The target is a helix-turn-helix domain protein from Methylophaga, and this sequence may be just one domain of it: MQKKAKNRAEIIEQLKERMNSFKLTVTHDPLVPEWLAADMLRLKSDVFVEIVLLDDCPLKPIYKSGGRFYRLDDIAEFYETYE

The starting binder is an antibody Fv: VH: QVQLQQSGAELVKPGASVKLSCKASGYTFTSYYMYWVKQRPGQGLEWIGEINPYDGDTNFNEKFKSKATLTVDKSSSTAYMQLSSLTSEDSAVYYCTRGLTFAYWGQGTLVTVSA VL: DIQMTQSPASLSVSVGETVTITCRASENINGYLAWYQQKQGKSPQLLVYAGSKLADGVPSRFSGSGSGTQYSLKINSLQSEDFGSYYCQHLFSLPFTFGGGTKLEIK

Predicted starting complex, target first:
């Protein structure tokens, strides 16, 4: 089944639903733990590490107690430019 | 071609302050964090902190939080680090670096703190 | 803070030998590890990122490996230009701490 590109709002809602399925709190500007960000982008963890360490990668980590986090909007934007 | 040109060597007295500069060229200055690293002979490399040149936001190694102040001047594409209340422990080479993997390094600035 | 324990501190070897340098992180750093080479009087240069990916222009005799808390840099068939100091650094969380370094000297 060929996936069609979805608009930004549809992608965000899909990702929020995935956060909920793992019982994570979804706020106004949600932060996604790195393991889930990789899962949402369907990337193996080692591939995710390589990608986010590239100078031109638009995904910027937020460092918090408990690890690395990403803004949901940034994940959605990266997903939207999926080839 | 990415270049980071650092200011010249400094000889300073204990208790003084010094402001080191790192002029960037060959890329969009505000698009990449700037990092600062200390190197003392025999102690290797220590990460001091980082600054986002877009908005001036900073994060520091706790060890350097009261020692170092990071700023930028966007119009000249220059990052600055001020070191305050200098002691002999601050005698080192200081580098600026760019990139999440620290792929681009300035040439270093030697700071010597001597009575 | 995550501590990086690098070994050995120094190593005396001949051209043509194979060398392995190790780093142990005090916590899992999930592959967020880089290796740097520093020749005397020069700035450090990136060799490896993401644990195992060679930076552009780095000769294939260099290789990185490891996962979790244990990482290694291997130099096969060591060349005269490879002598100098080597550092690991984690890039997982702040602060980004370095290993203590390894000085590689000609025997």
């Amino acid at each position: 089944m060929q996936k069609k590109a979805k608009n930004r709002a549809e992608i965000i809602e899909q990702l929020k639903e995935r956060m909920n399925s793992f019982k994570l709190t979804v706020t106004h500007d949600p932060l996604v733990p790195e393991w889930l960000a990789a899962d949402m982008l369907r990337l193996k963890s080692d591939v995710f590490v390589e990608i986010v360490l590239l100078d031109d990668c638009p995904l910027k980590p937020i460092y918090k107690s408990g690890g690395r986090f990403y803004r949901l909007d940034d994940i959605a934007e990266f997903y939207e430019t999926y080839e | 071609q990415v270049q980071l040109q650092q200011s010249g060597a400094e000889l300073v007295k204990p208790g003084a302050s010094v402001k080191l500069s790192c002029k960037a060229s060959g890329y969009t200055f505000t698009s990449y964090y700037m990092y600062w690293v200390k190197q003392r002979p025999g102690q290797g490399l220590e990460w001091i902190g980082e600054i986002n040149p877009y908005d001036g936001d900073t994060n520091f190694n706790e060890k350097f939080k009261s020692k170092a102040t990071l700023t930028v001047d966007k119009s000249s594409s220059t990052a600055y680090m001020q070191l305050s209340s200098l002691t002999s422990e601050d005698s080192a080479v200081y580098y600026c670096t760019r990139g999440l993997t620290f792929a681009y390094w300035g040439q270093g600035t030697l700071v010597t703190v001597s009575a | 803070d995550i501590q990086m324990t690098q070994s050995p501190a120094s190593l005396s070897v001949s051209v043509g030998e194979t060398v392995t340098i190790t780093c142990r992180a005090s916590e899992n750093i999930n592959g967020y590890l880089a290796w740097y080479q520093q020749k005397q009087g020069k700035s450090p240069q990136l060799l490896v990122y993401a644990g195992s990916k060679l930076a552009d222009g780095v000769p294939s005799r260099f290789s990185g490996s490891g996962s979790g808390t244990q990482y290694s840099l291997k130099i096969n068939s060591l060349q005269s230009e490879d002598f100098g100091s080597y550092y690991c650094q984690h890039l997982f969380s702040l602060p980004f701490t370095f290993g203590g370094g390894t000085k590689l000297e000609i025997k």

The target site combines helical residues (E34, F48, V49, E50, V52, L53), loop residues (L54, D55, D56, C57, K60) and strand residues (Y63, R68, Y70). Target residues have no prefix, while binder residues carry H: or L: for the heavy or light chain, each numbered sequentially. All structures and binding outcomes here are computational predictions, and none has been measured.

## Trial 1: L:G31

G to N at position L:31 leaves predicted binding about the same. Both residues only graze V49 from CDR-L1, so the added amide appears to find no useful partner. The starting design remains the current lead.

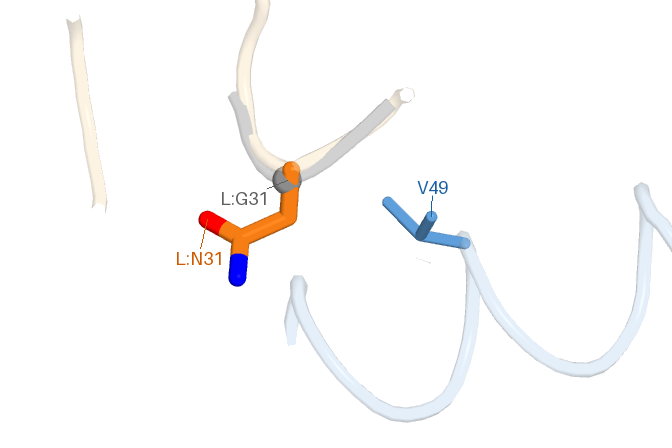
G to N at L:31 beside V49, with the old side chain gray, the new one orange and target residues blue. Throughout, dashed lines are the polar contacts of just the one model drawn; a bond that most other predictions lack is treated as absent in the text.

## Trial 2: L:F92 and L:F96

F to S at position L:92 with F to Y at position L:96 is predicted to weaken binding greatly. In the current lead's CDR-L3, L:F92 rests against R68 and makes a backbone hydrogen bond with it, while L:F96 meets Y63. The variant cannot be placed reliably, and this pair alone cannot show which replacement is responsible.

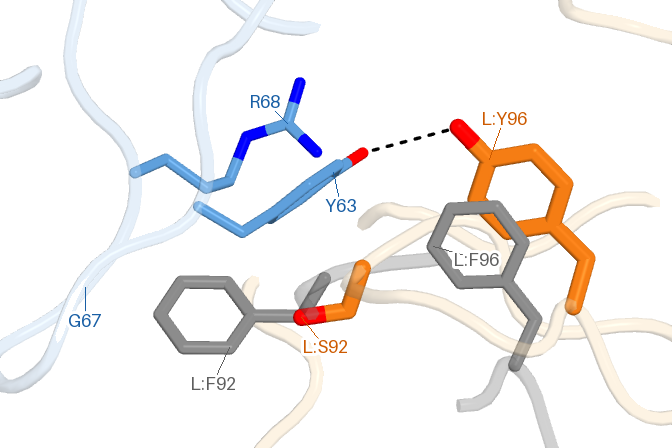
F to S at L:92 and F to Y at L:96, with Y63, G67 and R68.

## Trial 3: H:L100

L to I at position H:100 is predicted to improve binding. Leucine in this CDR-H3 position only brushes V52, L53 and D55, whereas isoleucine packs against L53. Branching closer to the backbone probably brings its hydrophobic surface nearer that leucine. This variant becomes the current lead.

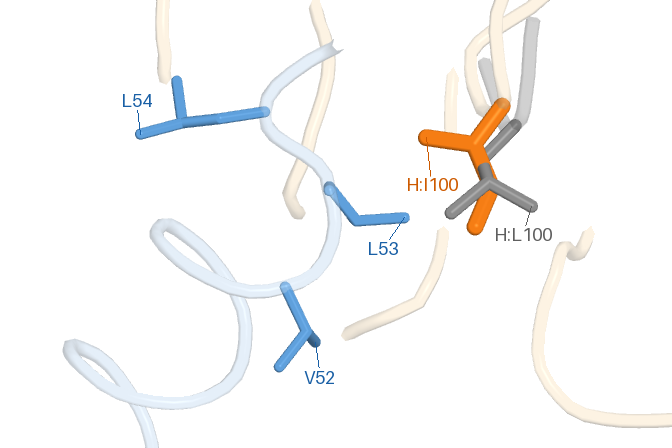
L to I at H:100, with V52, L53 and L54.

## Trial 4: L:Y32 and L:F92

Y to S at position L:32 plus F to L at position L:92 gives a large predicted loss. L:Y32 in CDR-L1 hydrogen bonds to E34 and R68 and lies against both, as well as V49, V52 and L53. Serine is probably too small to span that surface, though L:92 also loses its ring beside R68. No reliable binding geometry emerges.

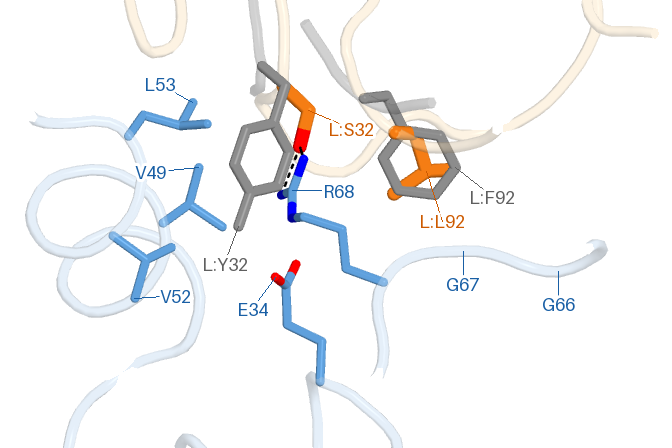
Y to S at L:32 and F to L at L:92, with E34, V49, V52, L53 and R68.

## Trial 5: L:F92

On its own, F to S at position L:92 is predicted to impair binding severely. Serine only skims Y63 and R68, and both the packing and the backbone hydrogen bond with R68 disappear. In this design, the ring may help hold CDR-L3 where that bond can form.

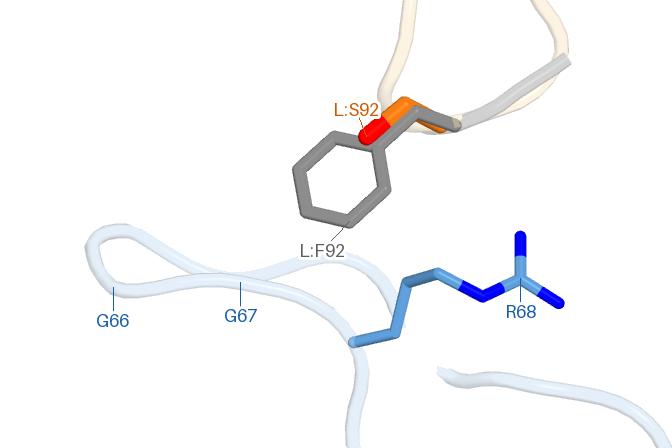
F to S at L:92, with G66, G67 and R68.

## Trial 6: H:Y32 and L:L91

Y to R at position H:32 with L to F at position L:91 brings a large predicted loss. In CDR-H1, arginine trades tyrosine's packing on D55 for a hydrogen bond to its backbone and contact with D56. H:Y33 and H:Y35 also engage K60. L:F91 keeps the backbone bond with R68 but loses leucine's contact with L53. That lost packing may outweigh the new contacts, although neither replacement is isolated.

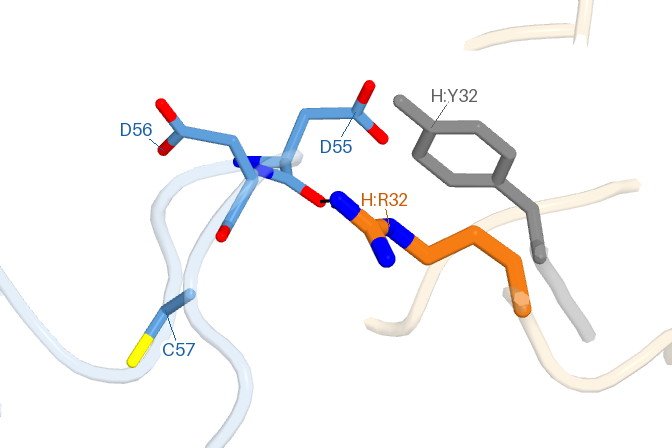
Y to R at H:32, with D55, D56 and C57.

## Trial 7: H:Y104 and L:L91

Y to P at position H:104 and L to M at position L:91 are together predicted to weaken binding sharply. Methionine preserves the contacts with L53 and R68, while proline gives up a marginal one with D55. Elsewhere, H:T101 gains a bond to the L53 backbone and H:F102 meets D55, but H:I100 leaves L53. Proline may be reshaping CDR-H3, though methionine could share the cost.

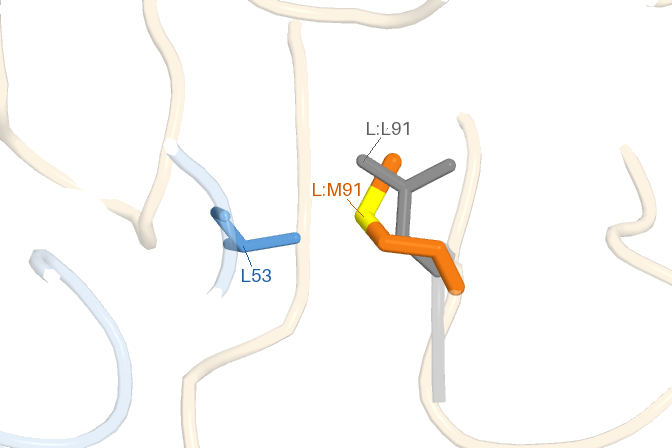
L to M at L:91, with L53.

## Trial 8: H:I100

I to E at position H:100 is predicted to weaken binding. Glutamate packs against L53 just as isoleucine does, so the contacts alone do not explain it. One plausible cost is stripping water from a carboxylate that gains no salt bridge in return.

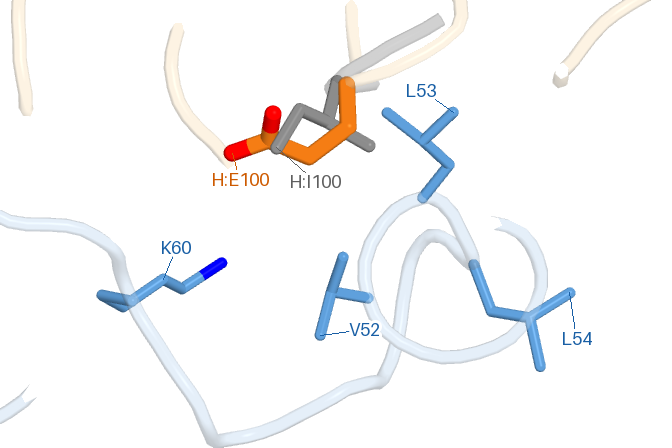
I to E at H:100, with V52, L53, L54 and K60.

## Trial 9: H:I100 and L:Y32

Pairing I to M at position H:100 with Y to F at position L:32 produces a large predicted loss. The complex is too uncertain to show whether methionine retains the L53 contact. Phenylalanine keeps the ring but lacks the hydroxyl suited to bonding with E34 and R68, which makes it a suspect without clearing methionine.

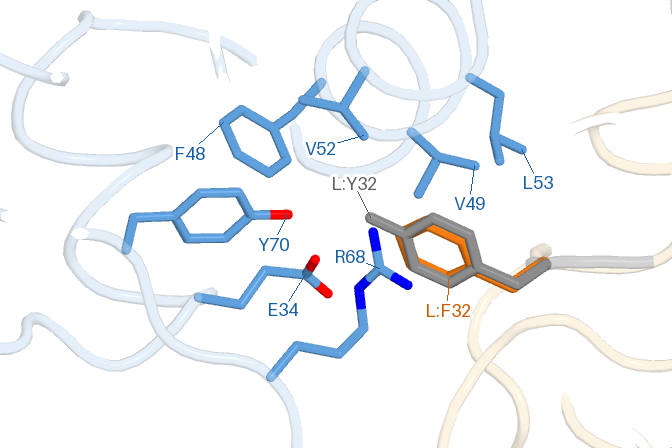
Y to F at L:32, with target residues including E34, V49, L53 and R68.

## Trial 10: H:I100 and H:A103

I to N at position H:100 with A to K at position H:103 is predicted to strengthen binding. Asparagine keeps the L53 packing and adds hydrogen bonds to K60 and to the backbone of V52, L54 and C57. Its neutral amide can both donate and accept, which likely suits this exposed stretch of main chain.

Alanine has no consistent target contact, whereas H:K103 lies against D55, bringing positive charge near an acid. The gain belongs to the pair, and both replacements enter the current lead.

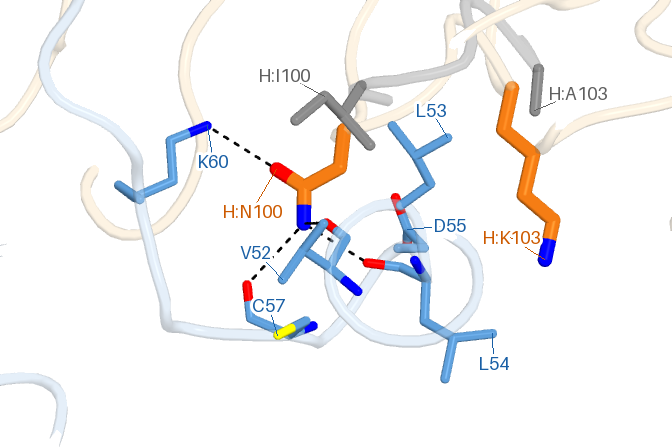
I to N at H:100 and A to K at H:103, with V52 through D55, C57 and K60.

## Trial 11: H:T101

T to L at position H:101 gives a predicted loss. Threonine hydrogen bonds to the L53 backbone, while leucine simply packs against L53. Next door, H:N100 loses its L53 packing and its bonds to K60 and the V52 backbone. The larger side chain seems to disturb its neighbour's network.

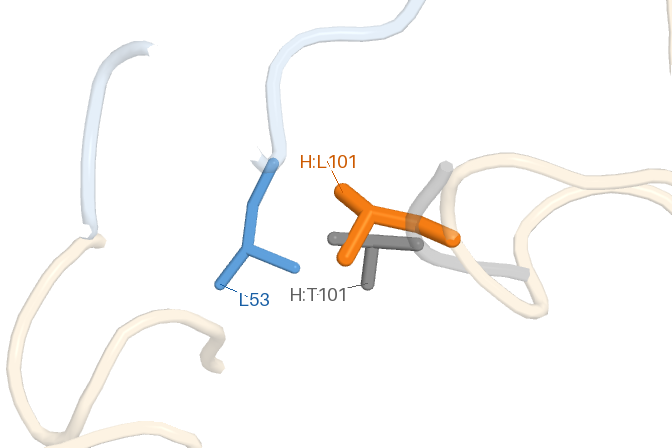
T to L at H:101, with L53.

## Trial 12: H:T101 and L:F92

With T to S at position H:101 and F to S at position L:92, predicted binding is essentially unchanged. H:S101 keeps the bond to the L53 backbone. L:S92 loses the R68 packing but, unlike in trial 5, retains the backbone bond. New packing of H:N100 on L54, H:Y104 on D55 and L:Y49 on L53 may also compensate. The need for the ring thus appears to depend on context. Neither replacement is kept.

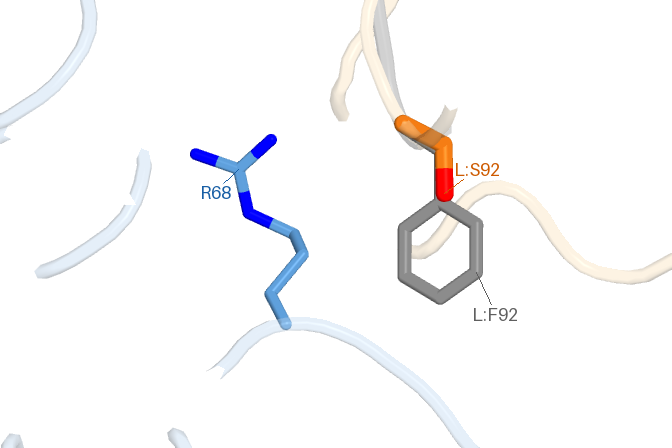
F to S at L:92, with R68.

## Trial 13: H:Y32

Y to N at position H:32 makes little difference to predicted binding. Tyrosine rests on D55 and asparagine scarcely reaches it, suggesting that this packing is dispensable while H:R98 and H:K103 also engage D55. The current lead keeps tyrosine.

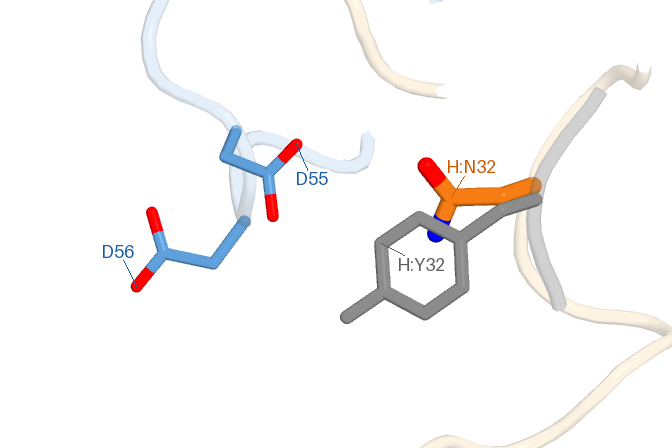
Y to N at H:32, with D55 and D56.

## Trial 14: H:G99 and L:G31

G to K at position H:99 plus G to M at position L:31 is predicted to impair binding. Where the glycines hardly meet the target, lysine packs against D55 and bonds to its backbone, and methionine reaches V49. However, H:N100 loses its bonds to K60 and the C57 backbone, and H:K103 leaves D55. The new contacts probably displace more valuable ones.

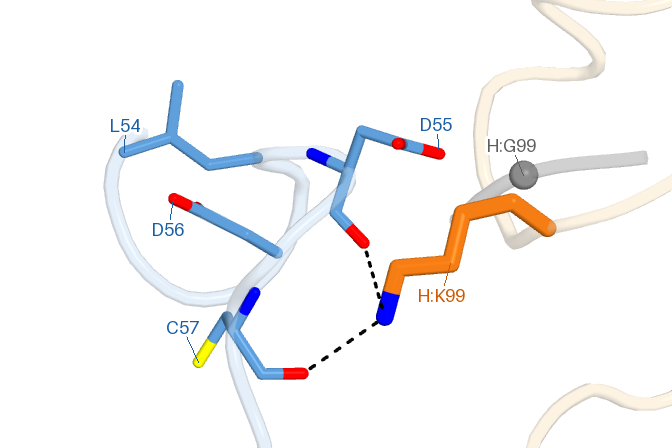
G to K at H:99, with L54 through C57.

## Trial 15: L:Y32

Y to N at position L:32 causes a large predicted loss, with no dependable model of the complex. This single replacement isolates the tyrosine's importance. Asparagine can hydrogen bond, but is probably too short to bridge E34 and R68 while covering V49, V52 and L53.

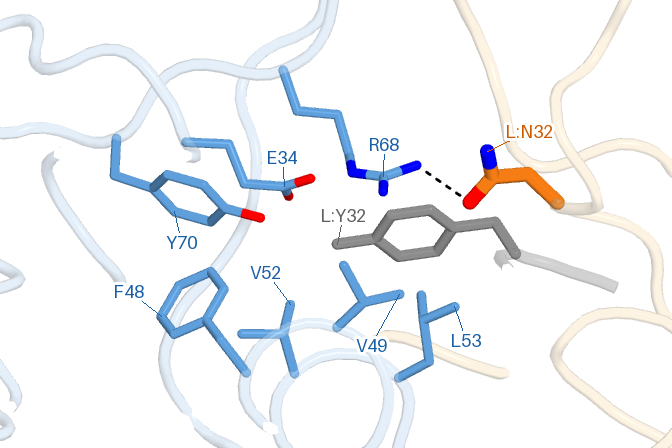
Y to N at L:32, with target residues including E34, V49, V52, L53 and R68.

## Trial 16: L:Y49 and L:F96

Y to L at position L:49 with F to T at position L:96 is predicted to be roughly neutral. Framework position L:49 gives up its L54 packing for glancing contact with E50 and L53, and L:T96 no longer reaches Y63. Both aromatic contacts therefore look secondary here. The current lead stays as it is.

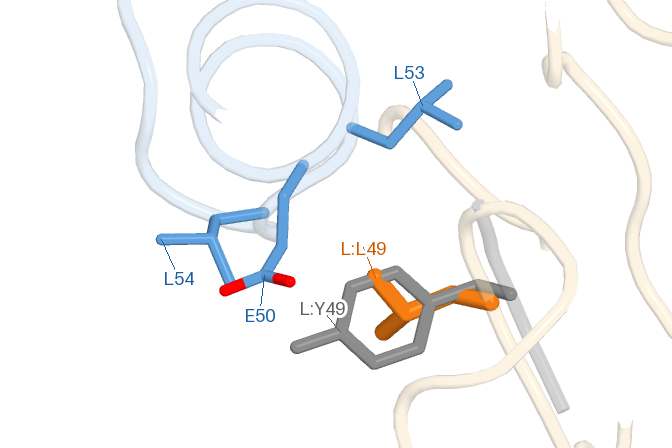
Y to L at L:49, with E50, L53 and L54.

## Trial 17: H:R98 and H:Y104

R to S at position H:98 and Y to H at position H:104 are together predicted to weaken binding greatly. Serine loses arginine's salt bridge with D55 and makes no lasting contact, while histidine, like tyrosine, only grazes D55. The missing salt bridge is the likelier cause, although it is not tested alone.

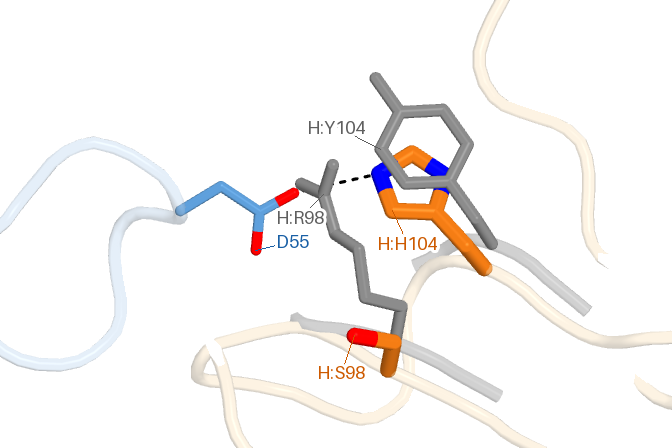
R to S at H:98 and Y to H at H:104, with D55.

## Trial 18: H:G99 and L:N30

G to R at position H:99 with N to Y at position L:30 results in a predicted loss. L:30 stays at the fringe of V49 either way. Arginine swaps glycine's faint D55 contact for packing on P61, but H:N100 loses its bonds to K60 and the V52 backbone, and H:K103 comes off D55. As in trial 14, a long side chain at H:99 seems to unsettle the loop.

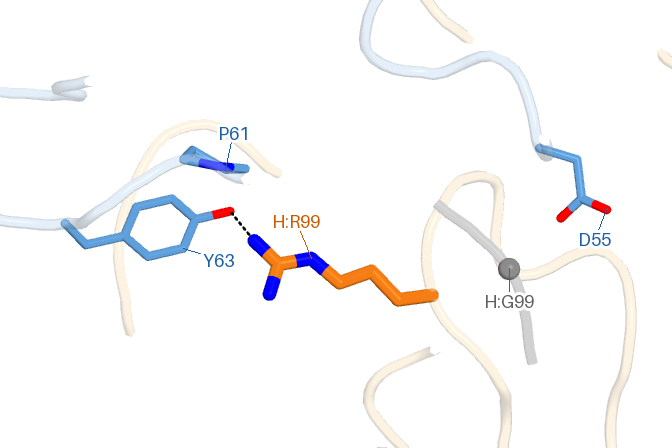
G to R at H:99, with D55, P61 and Y63.

## What the predictions favor

The best design overall is the one from trial 10: VH: QVQLQQSGAELVKPGASVKLSCKASGYTFTSYYMYWVKQRPGQGLEWIGEINPYDGDTNFNEKFKSKATLTVDKSSSTAYMQLSSLTSEDSAVYYCTRGNTFKYWGQGTLVTVSA VL: DIQMTQSPASLSVSVGETVTITCRASENINGYLAWYQQKQGKSPQLLVYAGSKLADGVPSRFSGSGSGTQYSLKINSLQSEDFGSYYCQHLFSLPFTFGGGTKLEIK

It differs from the start by L to N at position H:100 and A to K at position H:103. Together these give a large predicted gain, with moderate confidence in the modelled interface.

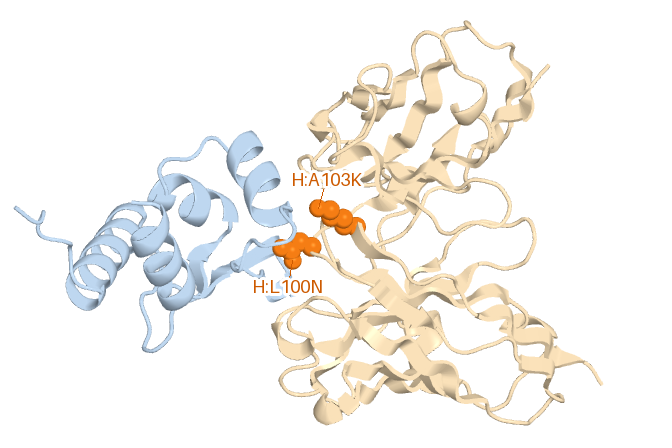
The final complex, with the target pale blue, the binder pale orange and side chains that differ from the start as orange spheres.

On the light chain, the predictions favor tyrosine at L:32, with a ring to cover V49, V52 and L53 and a hydroxyl for the polar pair E34 and R68. They also favor keeping the backbone bonds from L:91 and L:92 to R68, with leucine and phenylalanine the safest choices there.

In CDR-H3, the favored arrangement is arginine at H:98 and lysine at H:103 facing D55, glycine at H:99, asparagine at H:100 bonding to the target backbone and K60, and a small hydroxyl side chain at H:101. The aromatics at H:32, L:49 and L:96 appear more negotiable.

The predictions argue against shrinking L:Y32, giving up the D55 salt bridge, placing an acid at H:100, or adding bulk on either side of H:N100, where new contacts tend to come at the expense of its hydrogen bonds.